# Dressing an exposed strand: a minibinder against a CBS domain-containing protein

The target is a CBS domain-containing protein from unclassified Bdellovibrio. The chosen site poses a mixed chemical problem. An exposed target strand, Val74 to Ala78, offers backbone to pair with and a greasy surface around Trp76 and Met77. Charge surrounds it: Asp43 on one side, Asp102 to Glu104 on another, and Lys89 and Asp92 on a nearby helix. A binder has to cover the greasy part without setting like charges against each other.

Target sequence: MAKLARDVMSNNVITVSVGTTLADARQVMERNQIRHLPVLDTDEQIVGVLSQRDLLKNANSYHSRVEDFMSRPVVWMAHDLPLHSAIEKMLDLKISSILVGDEENQLIGIVTTDDLLRLLAQSLDKVPRKQTLSTLFDIESLDEIAYKISQTGI

Starting binder, a 67-residue minibinder: DYYYFRDFSLRRFRLRGRRAFLFIFRRSRAYRRYKRRIFRAAFKELGIVVTYYDPRRGEYIILVVLN

Computed backbone of the complex, before any changes:
Amino acid sequence: MAKLARDVMSNNVITVSVGTTLADARQVMERNQIRHLPVLDTDEQIVGVLSQRDLLKNANSYHSRVEDFMSRPVVWMAHDLPLHSAIEKMLDLKISSILVGDEENQLIGIVTTDDLLRLLAQSLDKVPRKQTLSTLFDIESLDEIAYKISQTGI
Amino acid sequence: DYYYFRDFSLRRFRLRGRRAFLFIFRRSRAYRRYKRRIFRAAFKELGIVVTYYDPRRGEYIILVVLN
Repeated sequence: MAKLARDVMSNNVITVSVGTTLADARQVMERNQIRHLPVLDTDEQIVGVLSQRDLLKNANSYHSRVEDFMSRPVVWMAHDLPLHSAIEKMLDLKISSILVGDEENQLIGIVTTDDLLRLLAQSLDKVPRKQTLSTLFDIESLDEIAYKISQTGI
Repeated sequence: DYYYFRDFSLRRFRLRGRRAFLFIFRRSRAYRRYKRRIFRAAFKELGIVVTYYDPRRGEYIILVVLN
């Protein structure tokens, strides 16, 4: 059965506002174990997405504001878009996240490369097999491995 | 194809064989009012919507790409 964007999206989307410093945004990402933050303007409109990659590229910009370094074009999709279409768009546009909206223009989720890697890992684990090194690690170790894979790209 | 309306301009074109619609607004109120209609229409067609504010030109941009 084909999966849809809503089947894999993260529902609890954490945002920051314009004026937030990169240092504060880094703390939000670390505290919540996320790598993408949509940015709201004073009218509560999404005006960009800040990624962990944006933070890493600008290590000396500690006091700078998120709106100075965020990705400005914001890409949106419907919650019922087939997942393969979402993946193709992420590859074509070379982006690591797409926002999911409803018919009321409300942000209801986000699909990230981390979400896709977690889905892949879950799919691979359903194949019957003997005990592996992954069963010897705690749950945090599996997340660390998935994170390392996402850092090497596709 | 460019079209000029009171509240926005619209360009229709093809992007890699897909229909694309570029809306440009100069006023935030008009942008917010029309954004909802545009999203609803695009999502009904399972389209992708890209939003962007250009601070240099003071323009609010919506790009819709359909299948």

The binder's strand 4 (around Val49 to Tyr52) lines up with the target strand, while its helix 1 (around Ser28 to Phe43) lies across Trp76 and the acidic loops. Everything here, structures and outcomes alike, is computed, not measured. Each mutant is built on the running best and takes its place only if predicted to be better.

## Helix centre and pairing strand

The first mutant is Phe43Tyr + Thr51Ser. Binder Phe43 covers target Trp76, Met77, Ala78, Gly101 and Asp102. Binder Thr51 pairs backbone to backbone with target Val74 and also hydrogen-bonds to Trp76. In this model, Phe43Tyr + Thr51Ser appears to leave the binder far worse at binding the target, so the start remains the running best. No reliable placement comes out for either new residue. Tyrosine's added hydroxyl may sit poorly in a greasy contact, but the pair is not separated here.

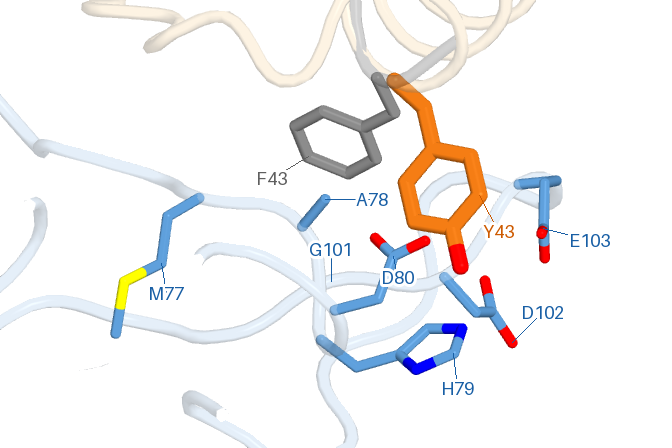
Close-up of Phe43Tyr laid onto the earlier design's pose, near target Met77, Ala78, Gly101 and Asp102, with the old side chain gray, the new one orange and the target's residues blue. In every panel, a dashed line is a polar contact in that particular model; the description keeps to bonds found in a majority of the models.

Next is Ser28Arg + Thr51Val. Binder Ser28 sits on helix 1 with only a slight contact to target Asp43, and Thr51 is as before. Against the target, the Ser28Arg + Thr51Val form is predicted to perform worse than the running best, and it is dropped. Arg28 does gain salt bridges with Asp41 and Asp43. Val51 keeps the backbone pairing with Val74 but loses the hydrogen bond to Trp76, a plausible cost of swapping a polar side chain for a greasy one.

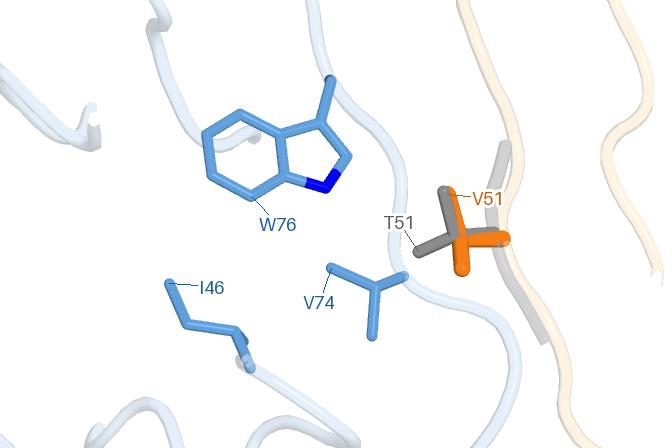
Close-up of Thr51Val beside target Ile46, Val74 and Trp76.

The third mutant, Val49Ile + Val50Ser, stays on strand 4. Binder Val49 pairs through its backbone with target Trp76, and Val50 rests against Pro73. If we introduce Val49Ile + Val50Ser, what the model leads us to expect is tighter binding, and both replacements carry forward. Yet the listed contacts are unchanged: Ile49 still pairs with Trp76 and Ser50 still meets Pro73. The contacts therefore don't explain the gain.

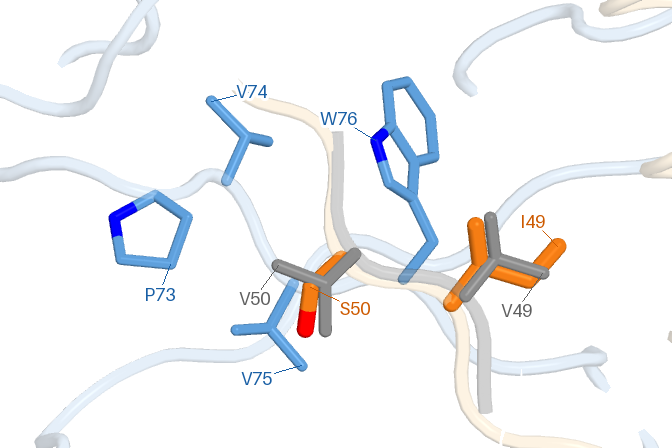
Close-up of Val49Ile and Val50Ser along target Pro73, Val74, Val75 and Trp76.

Ile48Glu + Ser50Arg follows. Binder Ile48, at the start of strand 4, lies against target Lys89, and Ser50 touches Pro73. So, the Ile48Glu + Ser50Arg variant versus the running best: the variant is predicted to bind far weaker, and the running best stands. Neither new side chain is placed with confidence. An acid facing Lys89 looks attractive on paper; the likelier trouble is putting charge where a greasy residue was, though Arg50 may share the blame.

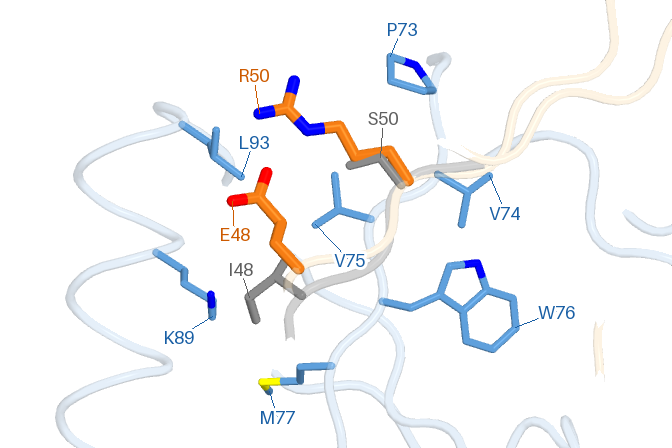
Close-up of Ile48Glu and Ser50Arg near target Pro73, Trp76, Met77 and Lys89.

## The loop at 46 and the helix face

Leu46Glu + Ser50Arg moves to the binder loop just before strand 4. Leu46 contacts target Asp80 and Leu81; Ser50 again meets Pro73. The Leu46Glu + Ser50Arg variant is predicted to show weaker binding than the running best, which is kept. Glu46 holds on to Leu81 but loses Asp80, as might be expected when one acid is set beside another. Arg50 still reaches Pro73.

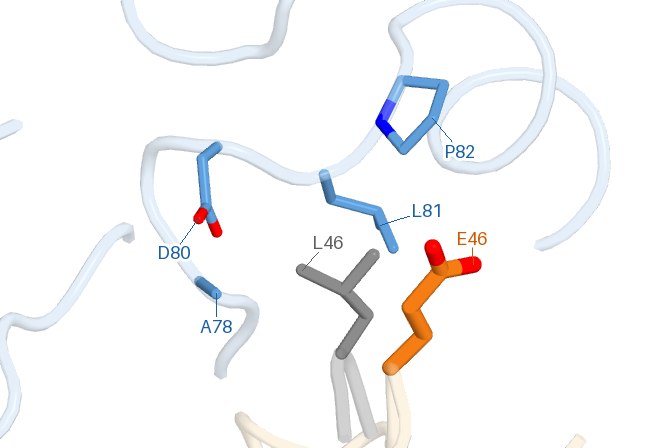
Close-up of Leu46Glu by target Ala78, Asp80, Leu81 and Pro82.

Phe43Tyr + Thr51Arg returns to the helix centre and the strand. Phe43 still spans Trp76 to Ala78, Gly101 and Asp102, and Thr51 still bonds to Val74 and Trp76. Should Phe43Tyr + Thr51Arg be adopted, the target is predicted to be held far more weakly, so it is not. Again neither residue has a trustworthy position. Tyr43 has now come with two different partners at 51, which fits a penalty for polarity at 43 without proving it.

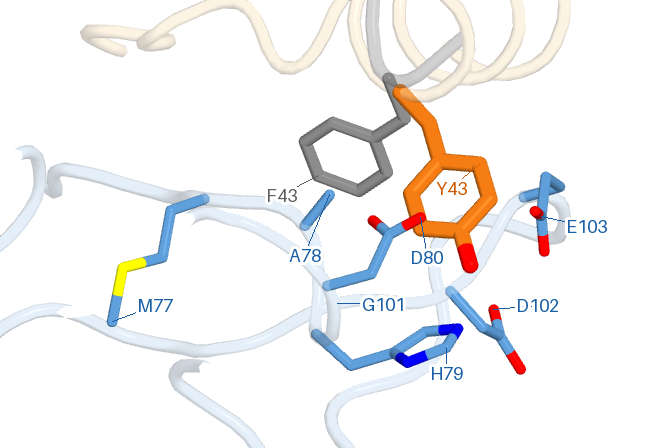
Close-up of Phe43Tyr laid onto the earlier design's pose, by target Met77, Ala78, Gly101 and Asp102.

In Arg40Met + Phe43His, binder Arg40 contacts target Glu103 and forms a salt bridge with Glu104, one turn of helix from Phe43 and its greasy patch. In this model, Arg40Met + Phe43His appears to leave the binder far worse at binding the target, and the running best is unchanged. Neither new contact can be read reliably. The mutant gives up both a positive charge near acids and a greasy ring, and either loss could matter.

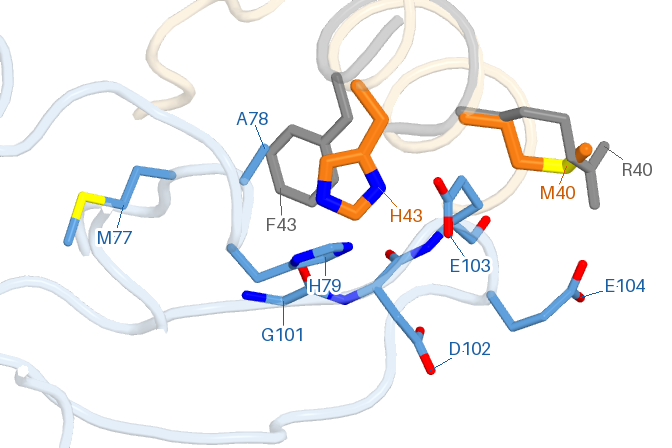
Close-up of Arg40Met and Phe43His laid onto the earlier design's pose, near target Met77, Ala78, Glu103 and Glu104.

Arg32His + Phe43Pro pairs the same central position with binder Arg32, which forms a salt bridge with target Asp43 and lies over Gln45. Against the target, the Arg32His + Phe43Pro form is predicted to perform far worse than the running best, and it goes no further. The model gives no dependable placement. Proline is a poor fit within a helix and has no aromatic ring, a likely problem, though His32 changes too.

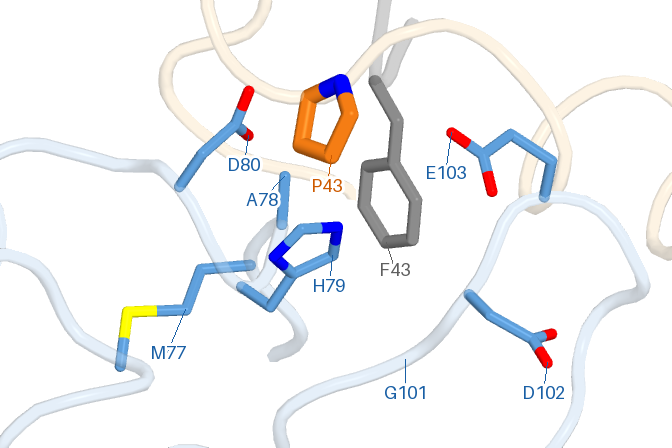
Close-up of Phe43Pro laid onto the earlier design's pose, beside target Met77, Ala78, Gly101 and Asp102.

## Flanks of the helix and strand

Arg32Ala + Tyr52Phe alters both flanks. Binder Arg32 has its salt bridge to target Asp43, and Tyr52, near the end of strand 4, covers Arg72 and Pro73. If we introduce Arg32Ala + Tyr52Phe, what the model predicts is much looser binding, and the running best stays. No new contacts can be assigned with confidence. Loss of the charge opposite Asp43 is the likelier cause, since Phe52 keeps the ring, but the two are not tested apart.

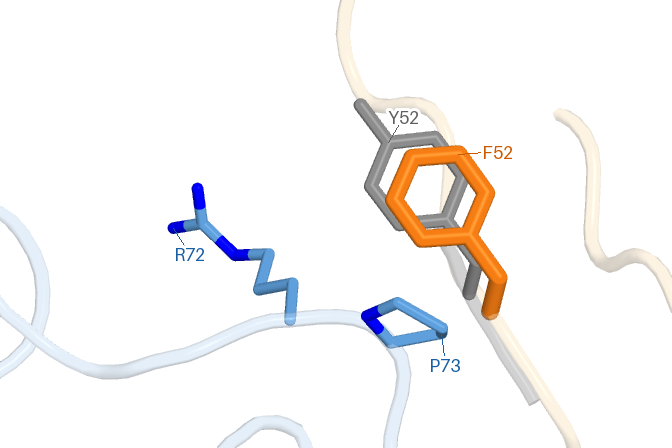
Close-up of Tyr52Phe laid onto the earlier design's pose, at target Arg72 and Pro73.

Phe43Trp + Leu46Ala changes size in opposite directions: Phe43 covers the Trp76 to Ala78 patch, and Leu46 contacts Asp80 and Leu81. So, the Phe43Trp + Leu46Ala variant versus the running best: the variant is predicted to bind far weaker, and it is set aside. Neither residue is confidently placed. Tryptophan may be too large for position 43, and alanine too small to cover Leu81.

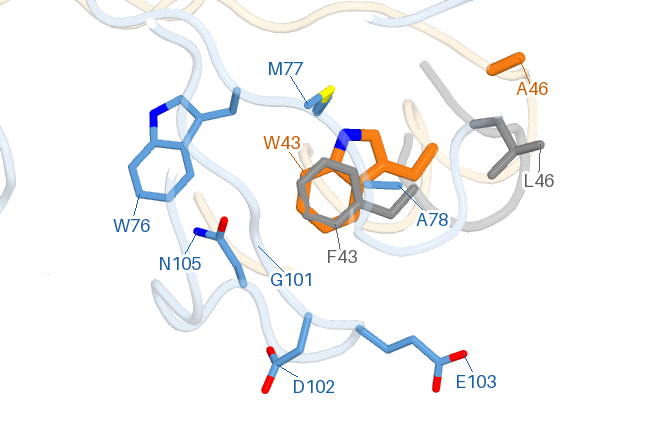
Close-up of Phe43Trp and Leu46Ala around target Trp76, Met77, Ala78 and Gly101.

Phe39Tyr + Ile48Val makes two modest replacements. Binder Phe39, on helix 1, lies on target Trp76 and Asn105; Ile48 lies on Lys89. The Phe39Tyr + Ile48Val variant is expected to show far weaker binding than the running best, which remains in place. With no reliable contacts for the new residues, there is nothing to explain so large a drop. An added hydroxyl at 39 and a smaller side chain at 48 are both candidates.

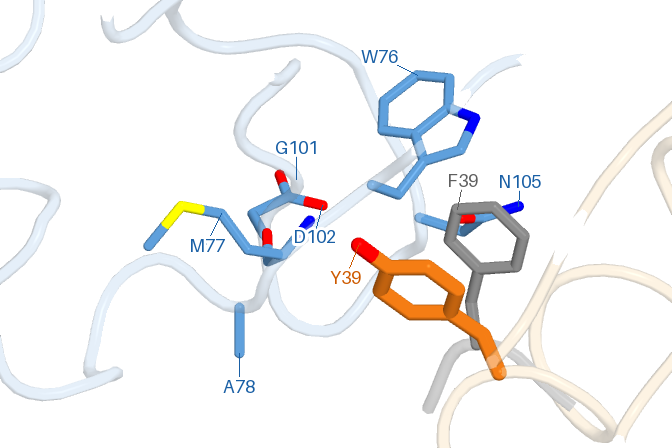
Close-up of Phe39Tyr near target Trp76, Met77 and Asn105.

Arg18Lys + Ser50Ala is similarly conservative. Binder Arg18, on strand 3, places its positive charge close to target Lys89, and Ser50 touches Pro73. Should Arg18Lys + Ser50Ala be adopted, the target is predicted to be held far more weakly, so the running best is retained. Lysine keeps the same like-charge clash, so no relief is expected there, but the size of the loss is unexplained and the new residues are not reliably placed.

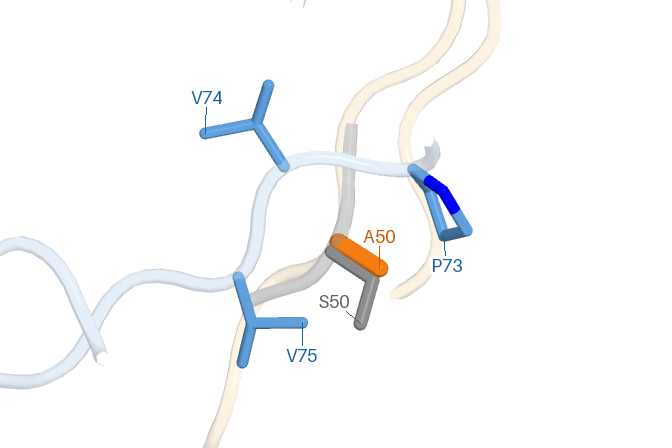
Close-up of Ser50Ala by target Pro73, Val74 and Val75.

## Loop 46 and strand 4 again

Leu46Trp + Tyr52Met works at both ends of strand 4. Leu46 contacts target Asp80 and Leu81, while Tyr52 covers Arg72 and Pro73. In this model, Leu46Trp + Tyr52Met appears to leave the binder better at binding the target, and both replacements join the running best. Trp46 now hydrogen-bonds to Asp80 and covers Leu81 and Pro82 as well. Met52 keeps Pro73 but gives up Arg72. The broader aromatic surface at 46 is the likely source of the gain, though Met52 arrives with it.

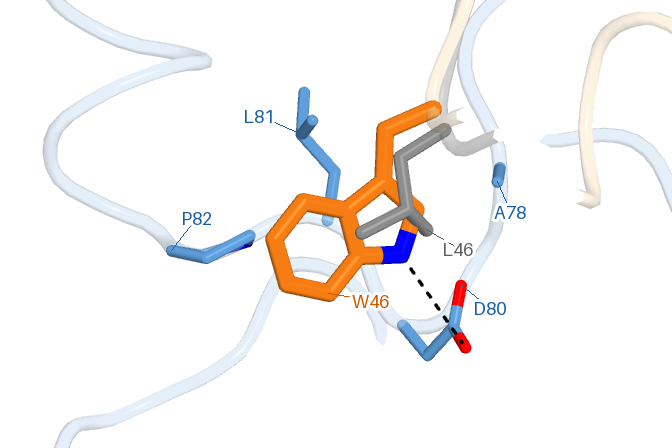
Close-up of Leu46Trp against target Ala78, Asp80, Leu81 and Pro82.

Tyr31Arg + Ile49Glu comes next. Binder Tyr31 makes only a marginal contact with target Gln45; Ile49 pairs by backbone with Trp76 and also lies against it. Against the target, the Tyr31Arg + Ile49Glu form is predicted to perform far worse than the running best, and neither replacement is kept. The new residues have no dependable pose. A charged side chain beside Trp76 is the probable difficulty.

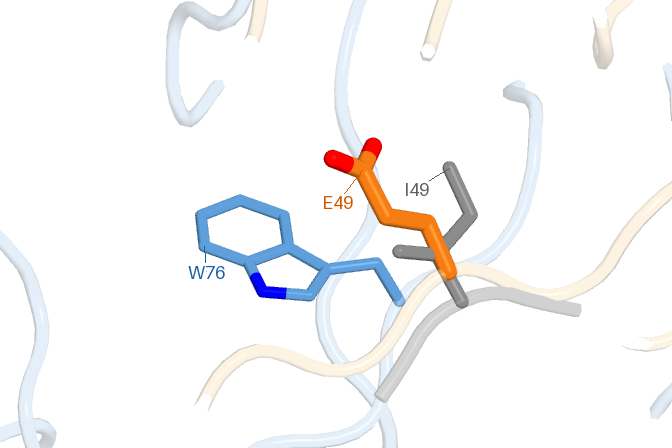
Close-up of Ile49Glu laid onto the earlier design's pose, at target Trp76.

## The Lys89 corner

Arg18Tyr + Ser28Ala changes binder Arg18, still crowding target Lys89 with like charge, and Ser28, which scarcely meets Asp43. If we introduce Arg18Tyr + Ser28Ala, what the model predicts is tighter binding, and both carry forward. Tyr18 lies over Lys89, Asp92 and Leu93 and hydrogen-bonds to Asp92; Ala28 has no steady contact. Elsewhere, Leu15 gains Leu93, Arg16 gains Asp92's backbone and Ile48 gains Ile98, while Lys35, Arg40 and Phe43 each lose a contact. Removing the charge clash probably helps.

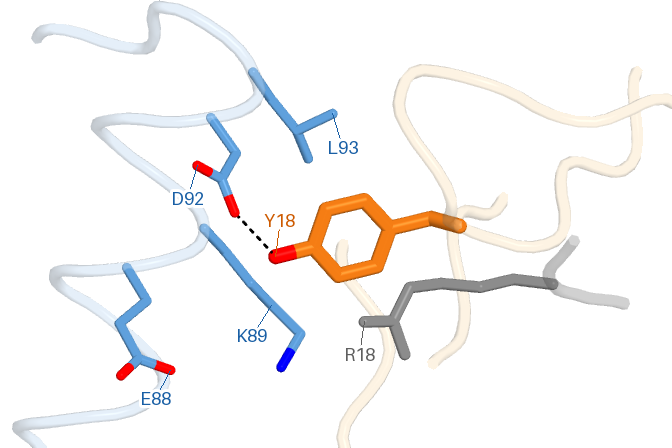
Close-up of Arg18Tyr among target Glu88, Lys89, Asp92 and Leu93.

## Helix and strand around Trp76

In Phe39His + Ile49Val, binder Phe39 covers target Trp76 and Asn105, and Ile49 pairs with Trp76. So, the Phe39His + Ile49Val variant versus the running best: the variant is predicted to bind weaker, and it is not adopted. His39 and Val49 keep those contacts, but Ile48 loses Ile98. A more polar ring at 39 and a smaller side chain at 49 may each weaken the greasy cover.

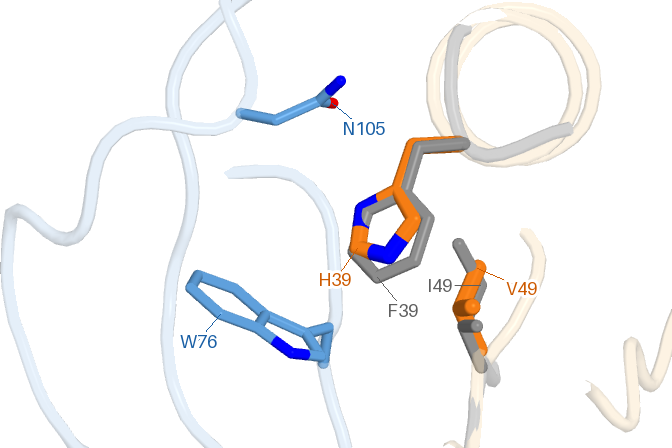
Close-up of Phe39His and Ile49Val at target Trp76 and Asn105.

Ile48Met + Met52Ser also sits on strand 4. Ile48 touches target Lys89 and Ile98, and Met52 touches Pro73. The Ile48Met + Met52Ser variant is predicted to show far weaker binding than the running best, which is unchanged. Met48 even adds Val75, and Ser52 still meets Pro73, but Phe43 loses Trp76. That lost greasy contact may contribute, though it hardly accounts for the whole drop.

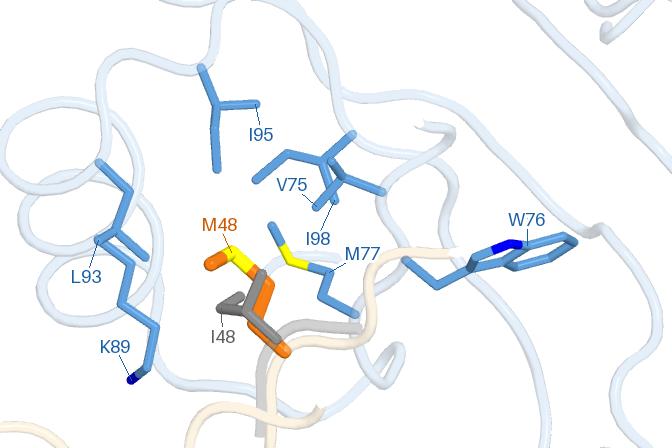
Close-up of Ile48Met near target Val75, Lys89, Ile95 and Ile98.

## The assembled interface

The overall best is the Arg18Tyr + Ser28Ala mutant, which also carries Val49Ile, Val50Ser, Leu46Trp and Tyr52Met. It is predicted to bind far better than the start, with a confidently modelled interface. Whether it binds in reality is unknown.

Final binder: DYYYFRDFSLRRFRLRGYRAFLFIFRRARAYRRYKRRIFRAAFKEWGIISTMYDPRRGEYIILVVLN

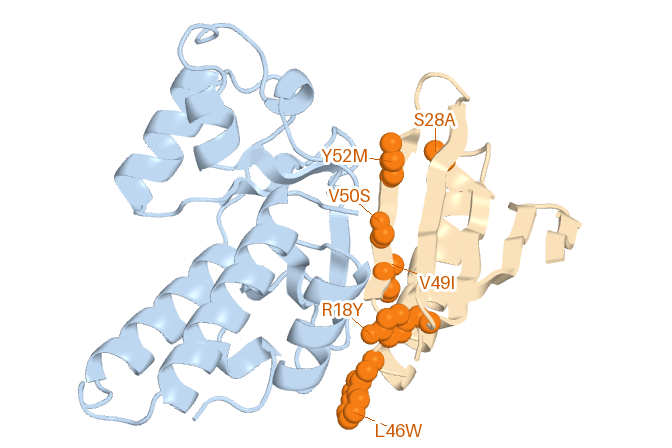
The whole final complex, with the target pale blue, the binder pale orange and the side chains that differ from the start shown as orange spheres.

## What this target wants from a binder

The predictions favor a greasy core over Trp76 and Met77. Phenylalanine is the safest choice at binder position 43: tyrosine, histidine, proline and tryptophan all come with large predicted losses, though always alongside a second replacement. Phenylalanine at 39 and isoleucine at 48 also look worth keeping, with the same caveat. Position 49 favors isoleucine while its backbone pairs with Trp76; a charge there is best avoided.

Around that core, the predictions favor matching the surroundings. Position 46 suits a large aromatic that can reach Asp80, Leu81 and Pro82, not an acid. Position 18, by Lys89 and Asp92, suits tyrosine better than a positive charge. Arginine at 32 answers Asp43 and is best left in place. At 51, threonine is the one residue that stays throughout, its backbone paired with Val74, and at 52 methionine looks preferable to serine against Pro73. Serine at 50 is accepted, but why it serves better than its alternatives remains unclear. Above all, a good new contact does not guarantee a better design: Arg28 gains salt bridges, and its mutant is still predicted to be worse.